Scientist: One glycine in a strand of this target sits among leucines and valines, leaving a gap where a side chain would be. The protein is a diguanylate cyclase from Shewanella, and the binder is a nanobody, numbered sequentially along its chain.

Target: MFDIDNFKSINDRYGHHIGDLAIKAASKRTRRWLKKHDLVGRIGGEEFLIVLENTSKKEAYNIADRIRHGIETQVFQFDDVTVEFTISLGVAALNEHTTSLLGLMKQADDALYRAKFSGKNKVCLAA

Starting binder: QVQLVESGGGLVQAGASLRLSCAASGSTASGGVSVMGWYRQAPGKQRELVAAIIVIFNLKNYADSVKGRFTISRDRAKNMVYLQMNSLKPEDTAVYYCNFQRLRRGRIPESWGQGTQVTVSS

Predicted complex (target, then binder):
């Protein structure tokens, strides 16, 4: 799971049109690092869910950090405006203790919360 | 609040088919991850997952005991969830419950239907 950092500030400063372009850019940039069968979807205003098949916890972290870094280092040109932003990500992987898909997603959401509230612009793993 | 009403239960012989329907109504807040599915509970046993859909991806998940025999589907226009149950076994006898869950902001509020009885005789 990931969320665009300080997205309200983007909307407040540049308007909702630029905010919408930032959402599209985040989705497009994320797609570059995903395999053909991997899924990315918007689950809220600035919040996204990624599903990776056949991917270890360590590999999922590395993919998440590459996505994070790719967005951090990109300067986005939206119309006449140059915008920079970051994302925060929470990562969970299946293990012997995982009992449901929604439980797995809750672990990723809890990890995303920790990333957002421990400084943003980072990847946190579920425990 | 989401309200769920199941239908399509009944008494059938082993090897037969049944289709359960779940009508969803009421308001849903935007955002988060929505999961719709079917659970079942036999007498004296814990309620168990049968099948679920992660709505945004139409991503389906099945219990091992029903895989290949049961199919979950959703009609978005009618706001309906279905469970097609083929090759029914006596072990499938249970009350079947429709469920809606939504993960948002660290919370998973859920709604249950009243249940529909499925009885499979040998």
């Amino acid at each position: 799971m990931f969320d665009i950092d300080n997205f309200k500030s983007i909307n407040d400063r540049y308007g909702h049109h630029i905010g919408d372009l930032a959402i599209k850019a985040a989705s497009k940039r994320t797609r570059r690092w995903l395999k053909k069968h991997d899924l990315v979807g918007r689950i809220g205003g600035e919040e996204f869910l990624i599903v990776l098949e056949n991917t270890s916890k360590k590999e999922a972290y590395n993919i998440a950090d590459r996505i994070r870094h790719g967005i951090e280092t990109q300067v986005f040109q939206f119309d006449d405006v140059t915008v920079e932003f970051t994302i925060s990500l929470g990562v969970a992987a299946l293990n012997e203790h995982t009992t449901s898909l929604l439980g797995l997603m809750k672990q990723a959401d809890d990890a995303l919360y920790r990333a957002k509230f421990s400084g943003k612009n980072k990847v946190c793993l579920a425990a | 609040q989401v309200q769920l009403v199941e239908s399509g239960g009944g008494l059938v012989q082993a090897g037969a088919s049944l289709r359960l329907s779940c009508a969803a109504s009421g308001s849903t807040a935007s955002g988060g991850v929505s999961v719709m599915g079917w659970y079942r509970q036999a007498p004296g046993k814990q309620r168990e997952l049968v099948a679920a859909i992660i709505v945004i991806f139409n991503l389906k998940n099945y219990a091992d005991s029903v895989k290949g025999r049961f199919t979950i589907s959703r009609d978005r226009a009618k706001n309906m969830v279905y469970l097609q149950m083929n090759s029914l076994k006596p072990e499938d006898t249970a009350v079947y419950y429709c469920n809606f869950q939504r993960l948002r902001r660290g919370r998973i509020p859920e709604s249950w239907g009243q249940g529909t009885q499925v009885t499979v005789s040998s």

Colleague: That is the target's Gly41, which the binder covers with Phe57 from CDR2, while CDR3 lies along a neighbouring helix. All the structures and outcomes we discuss are computed, with nothing measured.

Scientist: The first step changes binder Thr28 to Gly, Val35 to Gln, Val55 to Thr and Arg102 to Ala. Only Val35, in CDR1, has a steady contact, with target Leu102. What happens?

Colleague: Expected binding is about the same, so the starting sequence remains the working design. Gln35 and Ala102 just graze target Leu102. Binder Arg105 gains salt bridges to target Glu47 and Asp109, but CDR1 loses a backbone hydrogen bond and some packing, which may cancel the gain.

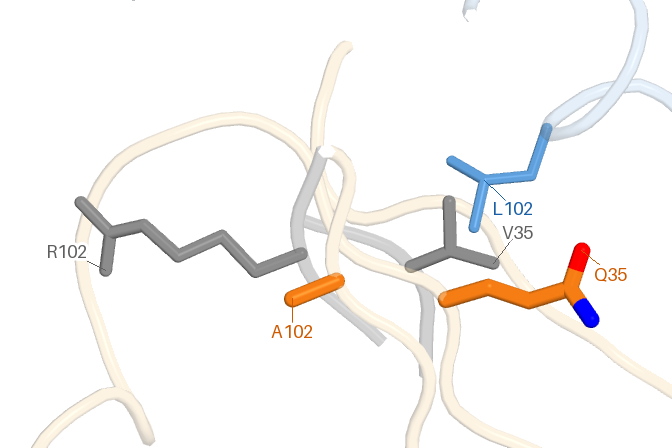
Val35 to Gln and Arg102 to Ala near target Leu102, with old side chains gray, new ones orange and target residues blue. In every panel, a dashed line is a polar contact in that particular model; only those that persist from model to model count as bonds in the text.

Scientist: Next come Gly32 to Glu, Phe57 to Tyr, Leu103 to Asn and Arg105 to His. On the target, Gly32 hydrogen-bonds to Ile43, backbone to backbone; Phe57 covers Leu39, Val40, Gly41, Leu49 and Val51; Leu103 meets Met105 and Lys106; and Arg105 brushes Asp109.

Colleague: This variant is expected to be a much weaker binder. It has no reliable pose. Two hydrophobic contacts become more polar, a plausible cost, but no single edit can be blamed.

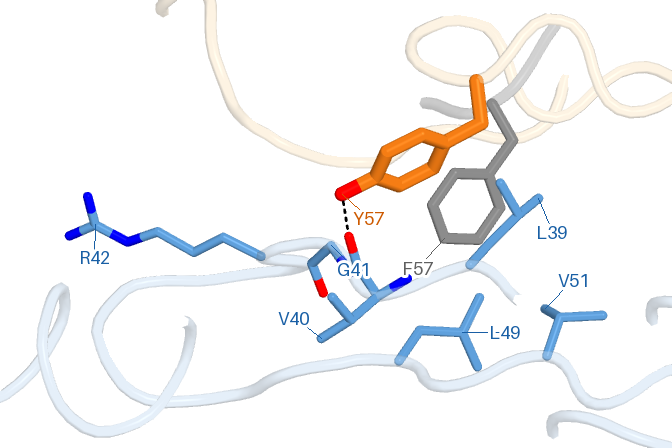
Phe57 to Tyr, with target Leu39, Gly41, Leu49 and Val51.

Scientist: What about Val33 to Asn with Gly106 to Leu? Val33 rests against target Ile43, Leu49 and Met105, and Gly106's backbone hydrogen-bonds to target Lys106 and Asp109.

Colleague: Expect a far weaker binder, with no dependable placement. An amide probably suits Val33's greasy surroundings poorly, and leucine offers nothing to the charged residues nearby.

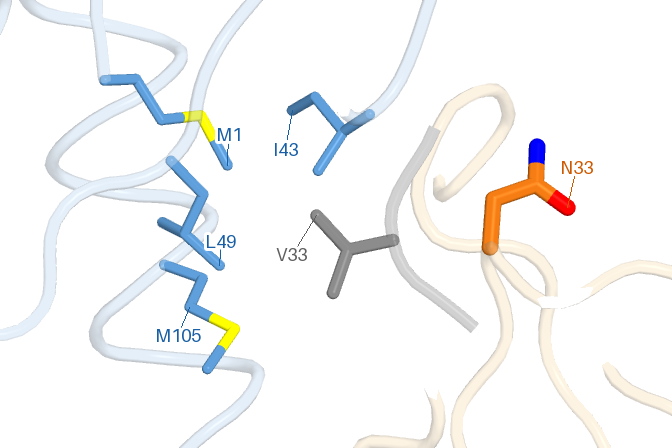
Val33 to Asn, laid onto the earlier pose, with target Ile43, Leu49 and Met105.

Scientist: Suppose Gly31 goes to Ala and Leu103 to Asn. Gly31 skims target Ile43 and Gly44, while Leu103 sits on the target helix at Met105 and Lys106.

Colleague: The expected result is a weaker binder. The pose shifts, Ala31 has no steady partner, and Asn103 leaves the helix to graze target Ile43 and Gly44. Gly32's hydrogen bond goes too. Leucine may help hold the binder in register.

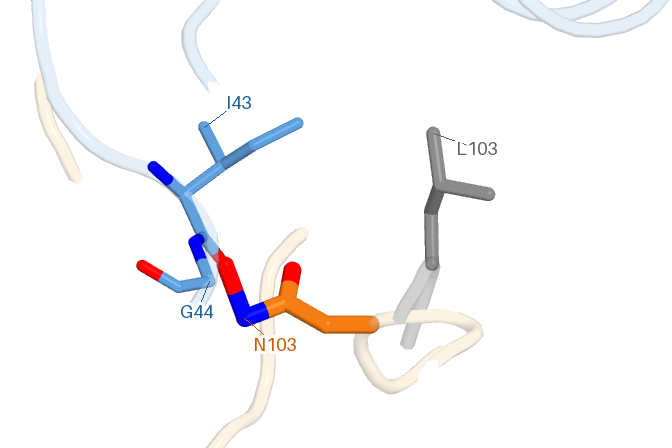
Leu103 to Asn near target Ile43 and Gly44, with the old binder laid onto the new pose.

Scientist: And Gly31 to Asp with Ile54 to Phe? Beyond Gly31's light touch, that involves CDR2's Ile54 packing against target Leu101 and Met105.

Colleague: That pair is also expected to be a weaker binder. Asp31 only brushes target Ile43. Phe54 keeps both partners and adds target Leu49, but binder Val33 and Ile56 lose that leucine, and Asn61 loses target Leu101. The ring may be displacing its neighbours.

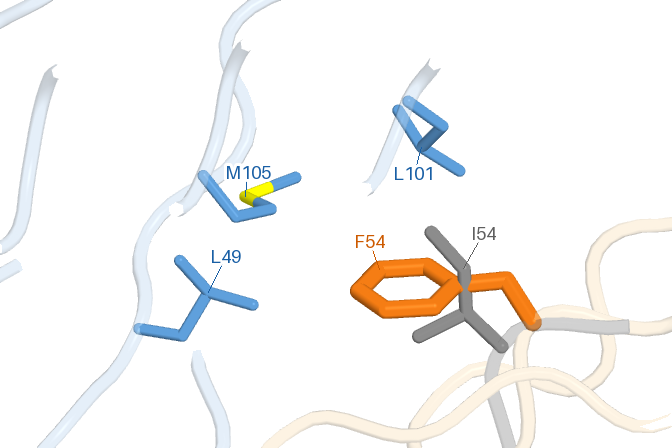
Ile54 to Phe, with target Leu49, Leu101 and Met105.

Scientist: Now Phe57 to Tyr, over the strand patch, joins Ile108 to Asp. Ile108, in CDR3, leans on target Leu102 and Lys106.

Colleague: A much weaker binder is expected, and no clear pose emerges. Aspartate might pair with the lysine but cannot cover the leucine, and tyrosine brings a hydroxyl to a nonpolar surface. Either could be costly.

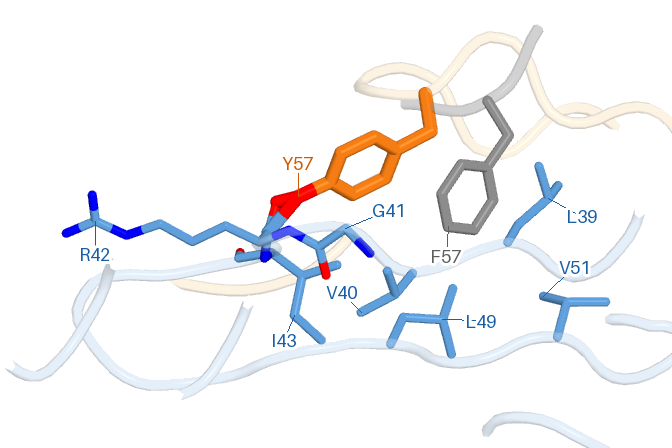
Phe57 to Tyr amid target Leu39 through Ile43, Leu49 and Val51.

Scientist: Within CDR3 alone, take Leu103 to Asp and Gly106 to His. The first covers target Met105 and Lys106, and the second hydrogen-bonds to target Lys106 and Asp109.

Colleague: Together they are expected to make a far weaker binder, without a trustworthy pose. Asp103 removes hydrophobic cover and brings negative charge toward target Asp109, which may hurt. Histidine's share is unclear.

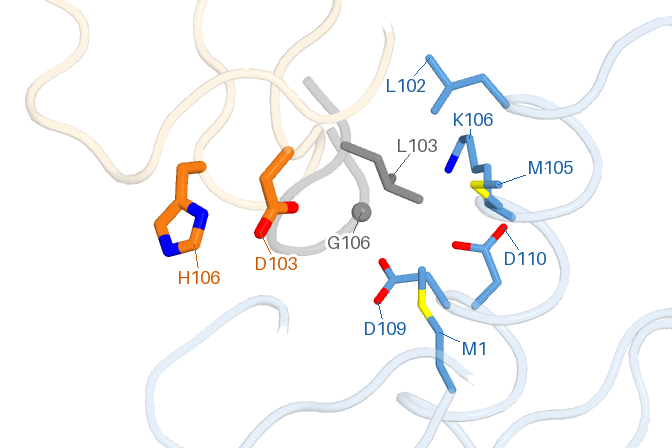
Leu103 to Asp and Gly106 to His, laid onto the earlier pose, with target Met105, Lys106, Asp109 and Asp110.

Scientist: This step combines Gly32 to Ala, Phe57 to Tyr, Gly106 to Asn and Ile108 to Thr. The glycines make backbone hydrogen bonds, and the others pack on the target's strands and helix.

Colleague: The prediction is a much weaker binder, whose position is uncertain. Hydroxyls arrive at two hydrophobic contacts while both loops lose glycine flexibility, so the cause may be shared.

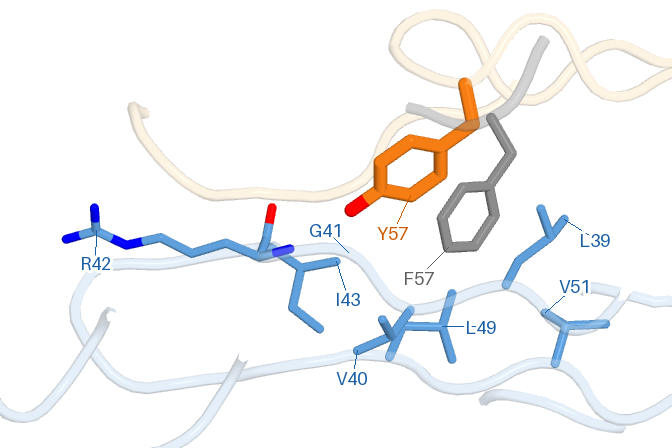
Phe57 to Tyr, laid onto the earlier pose, with target Leu39, Gly41, Leu49 and Val51.

Scientist: How do Gly32 to Tyr and Asn61 to Trp fare? Gly32 bonds to the backbone of target Ile43, and Asn61 touches target Leu101.

Colleague: They are expected to give a weaker binder. Trp61 reaches target Ser100 as well as Leu101, but the pose moves and Tyr32 has no steady contact. Binder Arg105 ends up near target Lys116, a like charge. The extra bulk seems to disturb the fit.

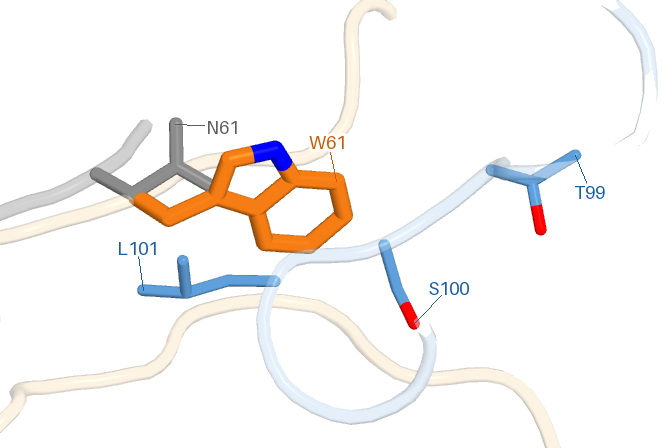
Asn61 to Trp, with target Thr99, Ser100 and Leu101.

Scientist: Then we have Val35 to Ile, Phe57 to Trp, Asn61 to Lys and Gly106 to His. On the target, the old residues contact Leu102, the Gly41 patch, Leu101, and Lys106 with Asp109, respectively.

Colleague: This one is expected to be a far weaker binder, and the working design is still the original. No convincing pose forms. Tryptophan may be too large for the patch, though the other edits cloud that reading.

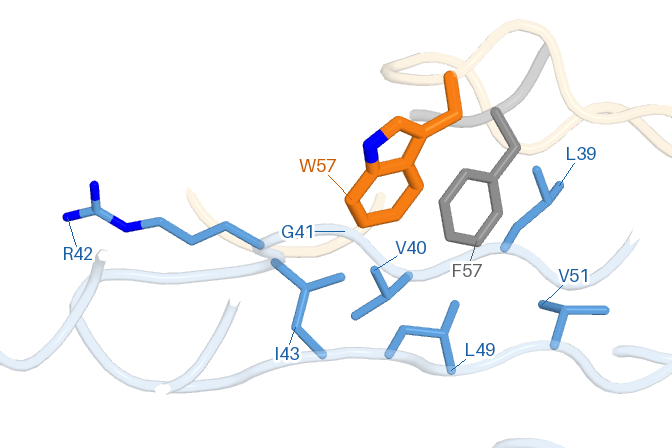
Phe57 to Trp, with target Leu39, Gly41, Leu49 and Val51.

Scientist: Consider Ala29 to Asp, Ile54 to Leu, Gly106 to Arg and Ile108 to Val. Ala29 has no steady partner. On the target, Ile54 meets Leu101 and Met105, Gly106 bonds to Lys106 and Asp109, and Ile108 meets Leu102 and Lys106.

Colleague: Here a stronger binder is expected, and all four edits enter the working design. Arg106 keeps the backbone bond to target Asp109, forms a salt bridge with Asp110 and lies against Tyr113. Val108 retains both partners, Leu54 touches only lightly, and Asp29 stays free. Arginine's reach and charge suit this acidic stretch, making it the likeliest contributor, though it is not tested alone.

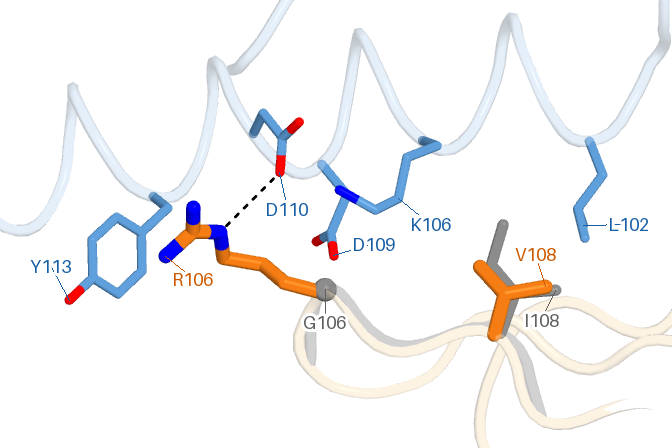
Gly106 to Arg and Ile108 to Val, with target Leu102, Lys106, Asp109, Asp110 and Tyr113.

Scientist: From there, what of Val33 to Ile, Ile56 to Glu, Arg106 to Lys and Val108 to Leu? Val33 meets target Ile43, Leu49 and Met105, Ile56 now rests on target Gly41, and the other two have the contacts you just described.

Colleague: Against the new working design, it is expected to be a much weaker binder, lacking a reliable pose. Three edits look conservative, while Glu56 puts charge beside the hydrophobic patch. That makes it a suspect, although lysine also lacks arginine's flat group for lying on tyrosine.

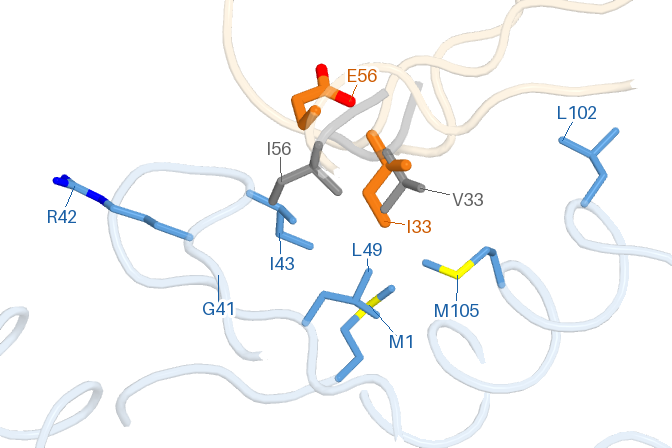
Val33 to Ile and Ile56 to Glu, with target Gly41, Ile43, Leu49 and Met105.

Scientist: Another step makes Ile56 to His and Leu59 to Trp. Ile56 sits on target Gly41, and Leu59 grazes target Val51 and Leu101.

Colleague: A far weaker binder is the expectation, with no settled placement. Rings on both sides of Phe57 may crowd CDR2 against the strands.

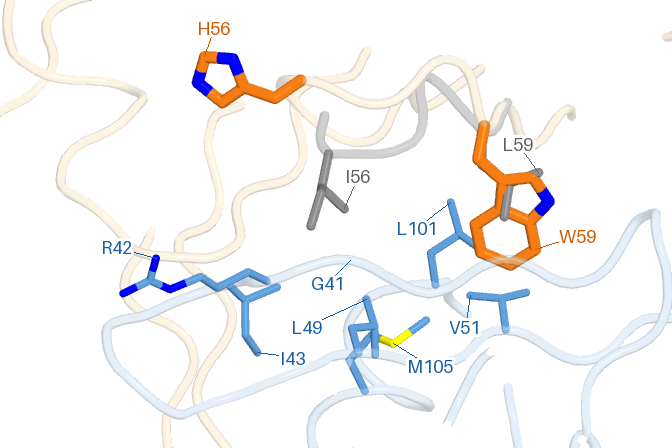
Leu59 to Trp and Ile56 to His, laid onto the earlier pose, with target Gly41, Leu49, Val51 and Leu101.

Scientist: What follows from Gly32 to Leu, Val33 to Lys, Phe57 to Tyr and Leu103 to Val? The first two contact target Ile43, Val33 also reaching Leu49 and Met105. Phe57 covers the patch, and Leu103 spans target Leu102, Met105, Lys106 and Asp109.

Colleague: It is expected to be a much weaker binder. In a shifted pose, Leu32 packs on target Ile43, Lys33 pairs with target Glu47 and Asp109, and Tyr57 hydrogen-bonds to the backbone of target Arg42. However, Tyr57 leaves target Val40, Leu49 and Val51, Val103 covers less helix, and Arg106 loses target Tyr113. The new polar bonds apparently cannot repay the lost packing.

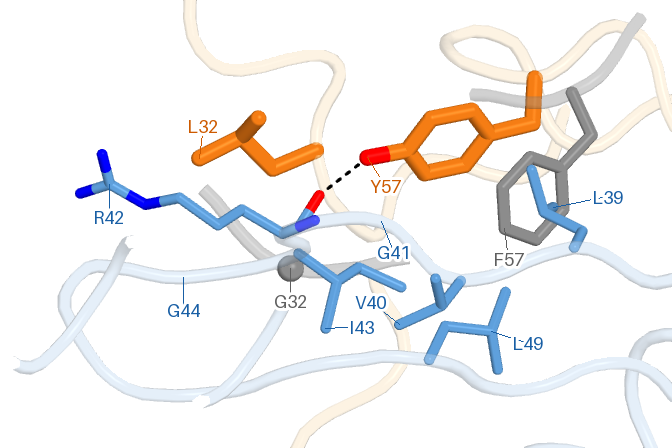
Phe57 to Tyr and Gly32 to Leu, with target Leu39, Gly41, Arg42 and Ile43.

Scientist: How about Phe57 to Met, on the strand patch, plus Arg105 to Lys, which only brushes target Asp109?

Colleague: That too is expected to be a far weaker binder, with no firm pose. Both edits preserve the general chemistry, so shape probably matters. A flexible methionine may not replace a flat ring over glycine.

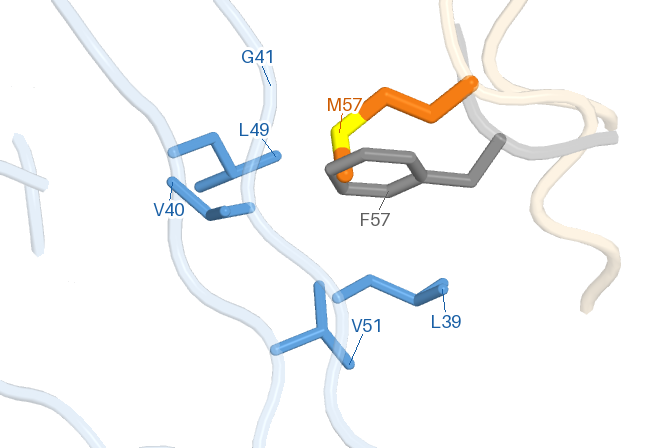
Phe57 to Met, with target Leu39, Val40, Gly41, Leu49 and Val51.

Scientist: Next are Val35 to Ile and Val55 to Leu. Val35 touches target Leu102, and Val55 has no steady contact.

Colleague: The pair is expected to yield a stronger binder and becomes the working design. Ile35 spans target Leu101 and Leu102, while Leu55 remains free. Binder Leu59 settles onto target Leu39 and Val51, though Val33 loses target Ile43. Slightly fuller hydrophobic packing is a plausible reason.

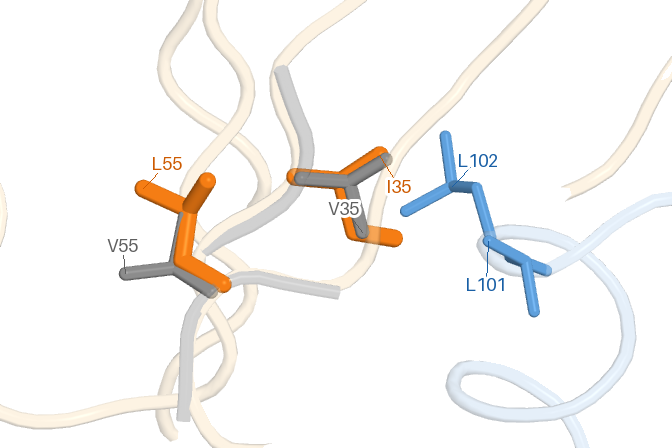
Val35 to Ile and Val55 to Leu, with target Leu101 and Leu102.

Scientist: Now take Val33 to Glu, Phe57 to Val, Leu59 to Phe and Gln101 to Lys. On the target, Val33 meets Met105, Phe57 the patch, and Leu59 both Leu39 and Val51, while Gln101 skims Leu102.

Colleague: Expect a much weaker binder, with no credible pose. Valine probably leaves much of the patch bare, and two charges arrive beside hydrophobic residues.

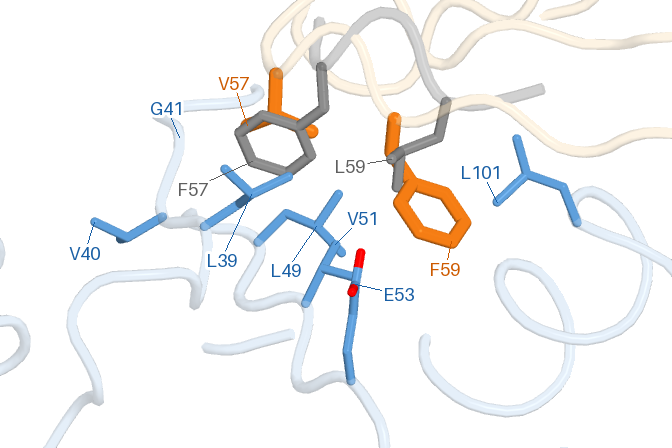
Phe57 to Val and Leu59 to Phe, with target Leu39, Gly41, Leu49 and Val51.

Scientist: And Ser34 to Asn in CDR1 with Pro109 to Thr in CDR3? Neither old residue has a steady target contact.

Colleague: This is expected to be a stronger binder, so both edits join the working design. Neither new residue contacts the target steadily. Arg106 adds packing on target Asp109, and Leu59 loses target Leu39. Those contacts don't explain the gain, which might come from loop shape.

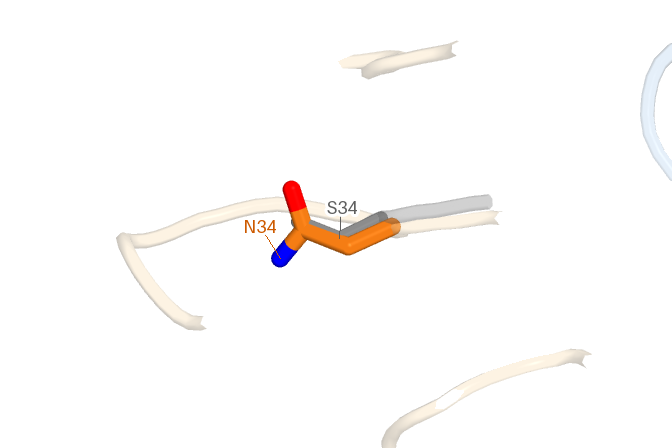
Ser34 to Asn, with no target residue close enough to draw.

Scientist: Which design is best overall?

Colleague: That last one, which is expected to be a far stronger binder than the start, with a confidently modelled interface. It carries Asp29, Asn34, Ile35, Leu54, Leu55, Arg106, Val108 and Thr109.

Final binder: QVQLVESGGGLVQAGASLRLSCAASGSTDSGGVNIMGWYRQAPGKQRELVAAILLIFNLKNYADSVKGRFTISRDRAKNMVYLQMNSLKPEDTAVYYCNFQRLRRRRVTESWGQGTQVTVSS

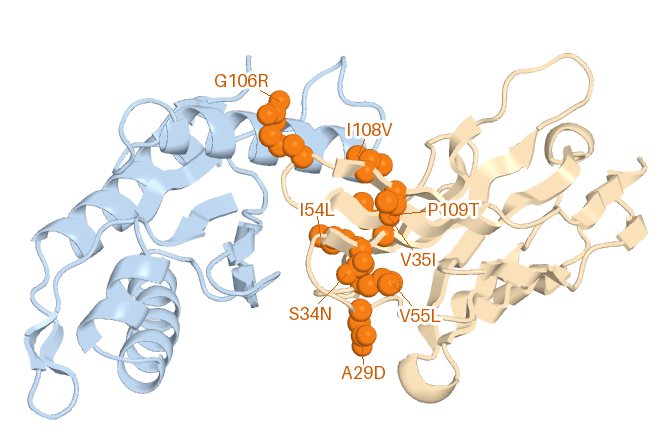
The final complex, with the target pale blue, the binder pale orange and changed side chains as orange spheres.

Scientist: So what does this target want?

Colleague: The predictions favor phenylalanine at binder position 57, over target Gly41 and its hydrophobic neighbours, with Ile56 alongside. Every variant replacing that ring is expected to be much weaker, though each has other edits. They favor aliphatic side chains at binder positions 33, 35, 103 and 108 against target Leu101, Leu102, Met105 and Lys106, and glycine at 32 for the backbone bond to target Ile43. At the acidic edge, they favor binder Arg105 facing target Glu47, and Arg106 reaching target Asp109, Asp110 and Tyr113. They point away from extra bulky rings in CDR2, and from trading the central hydrophobic contacts for polar or charged ones.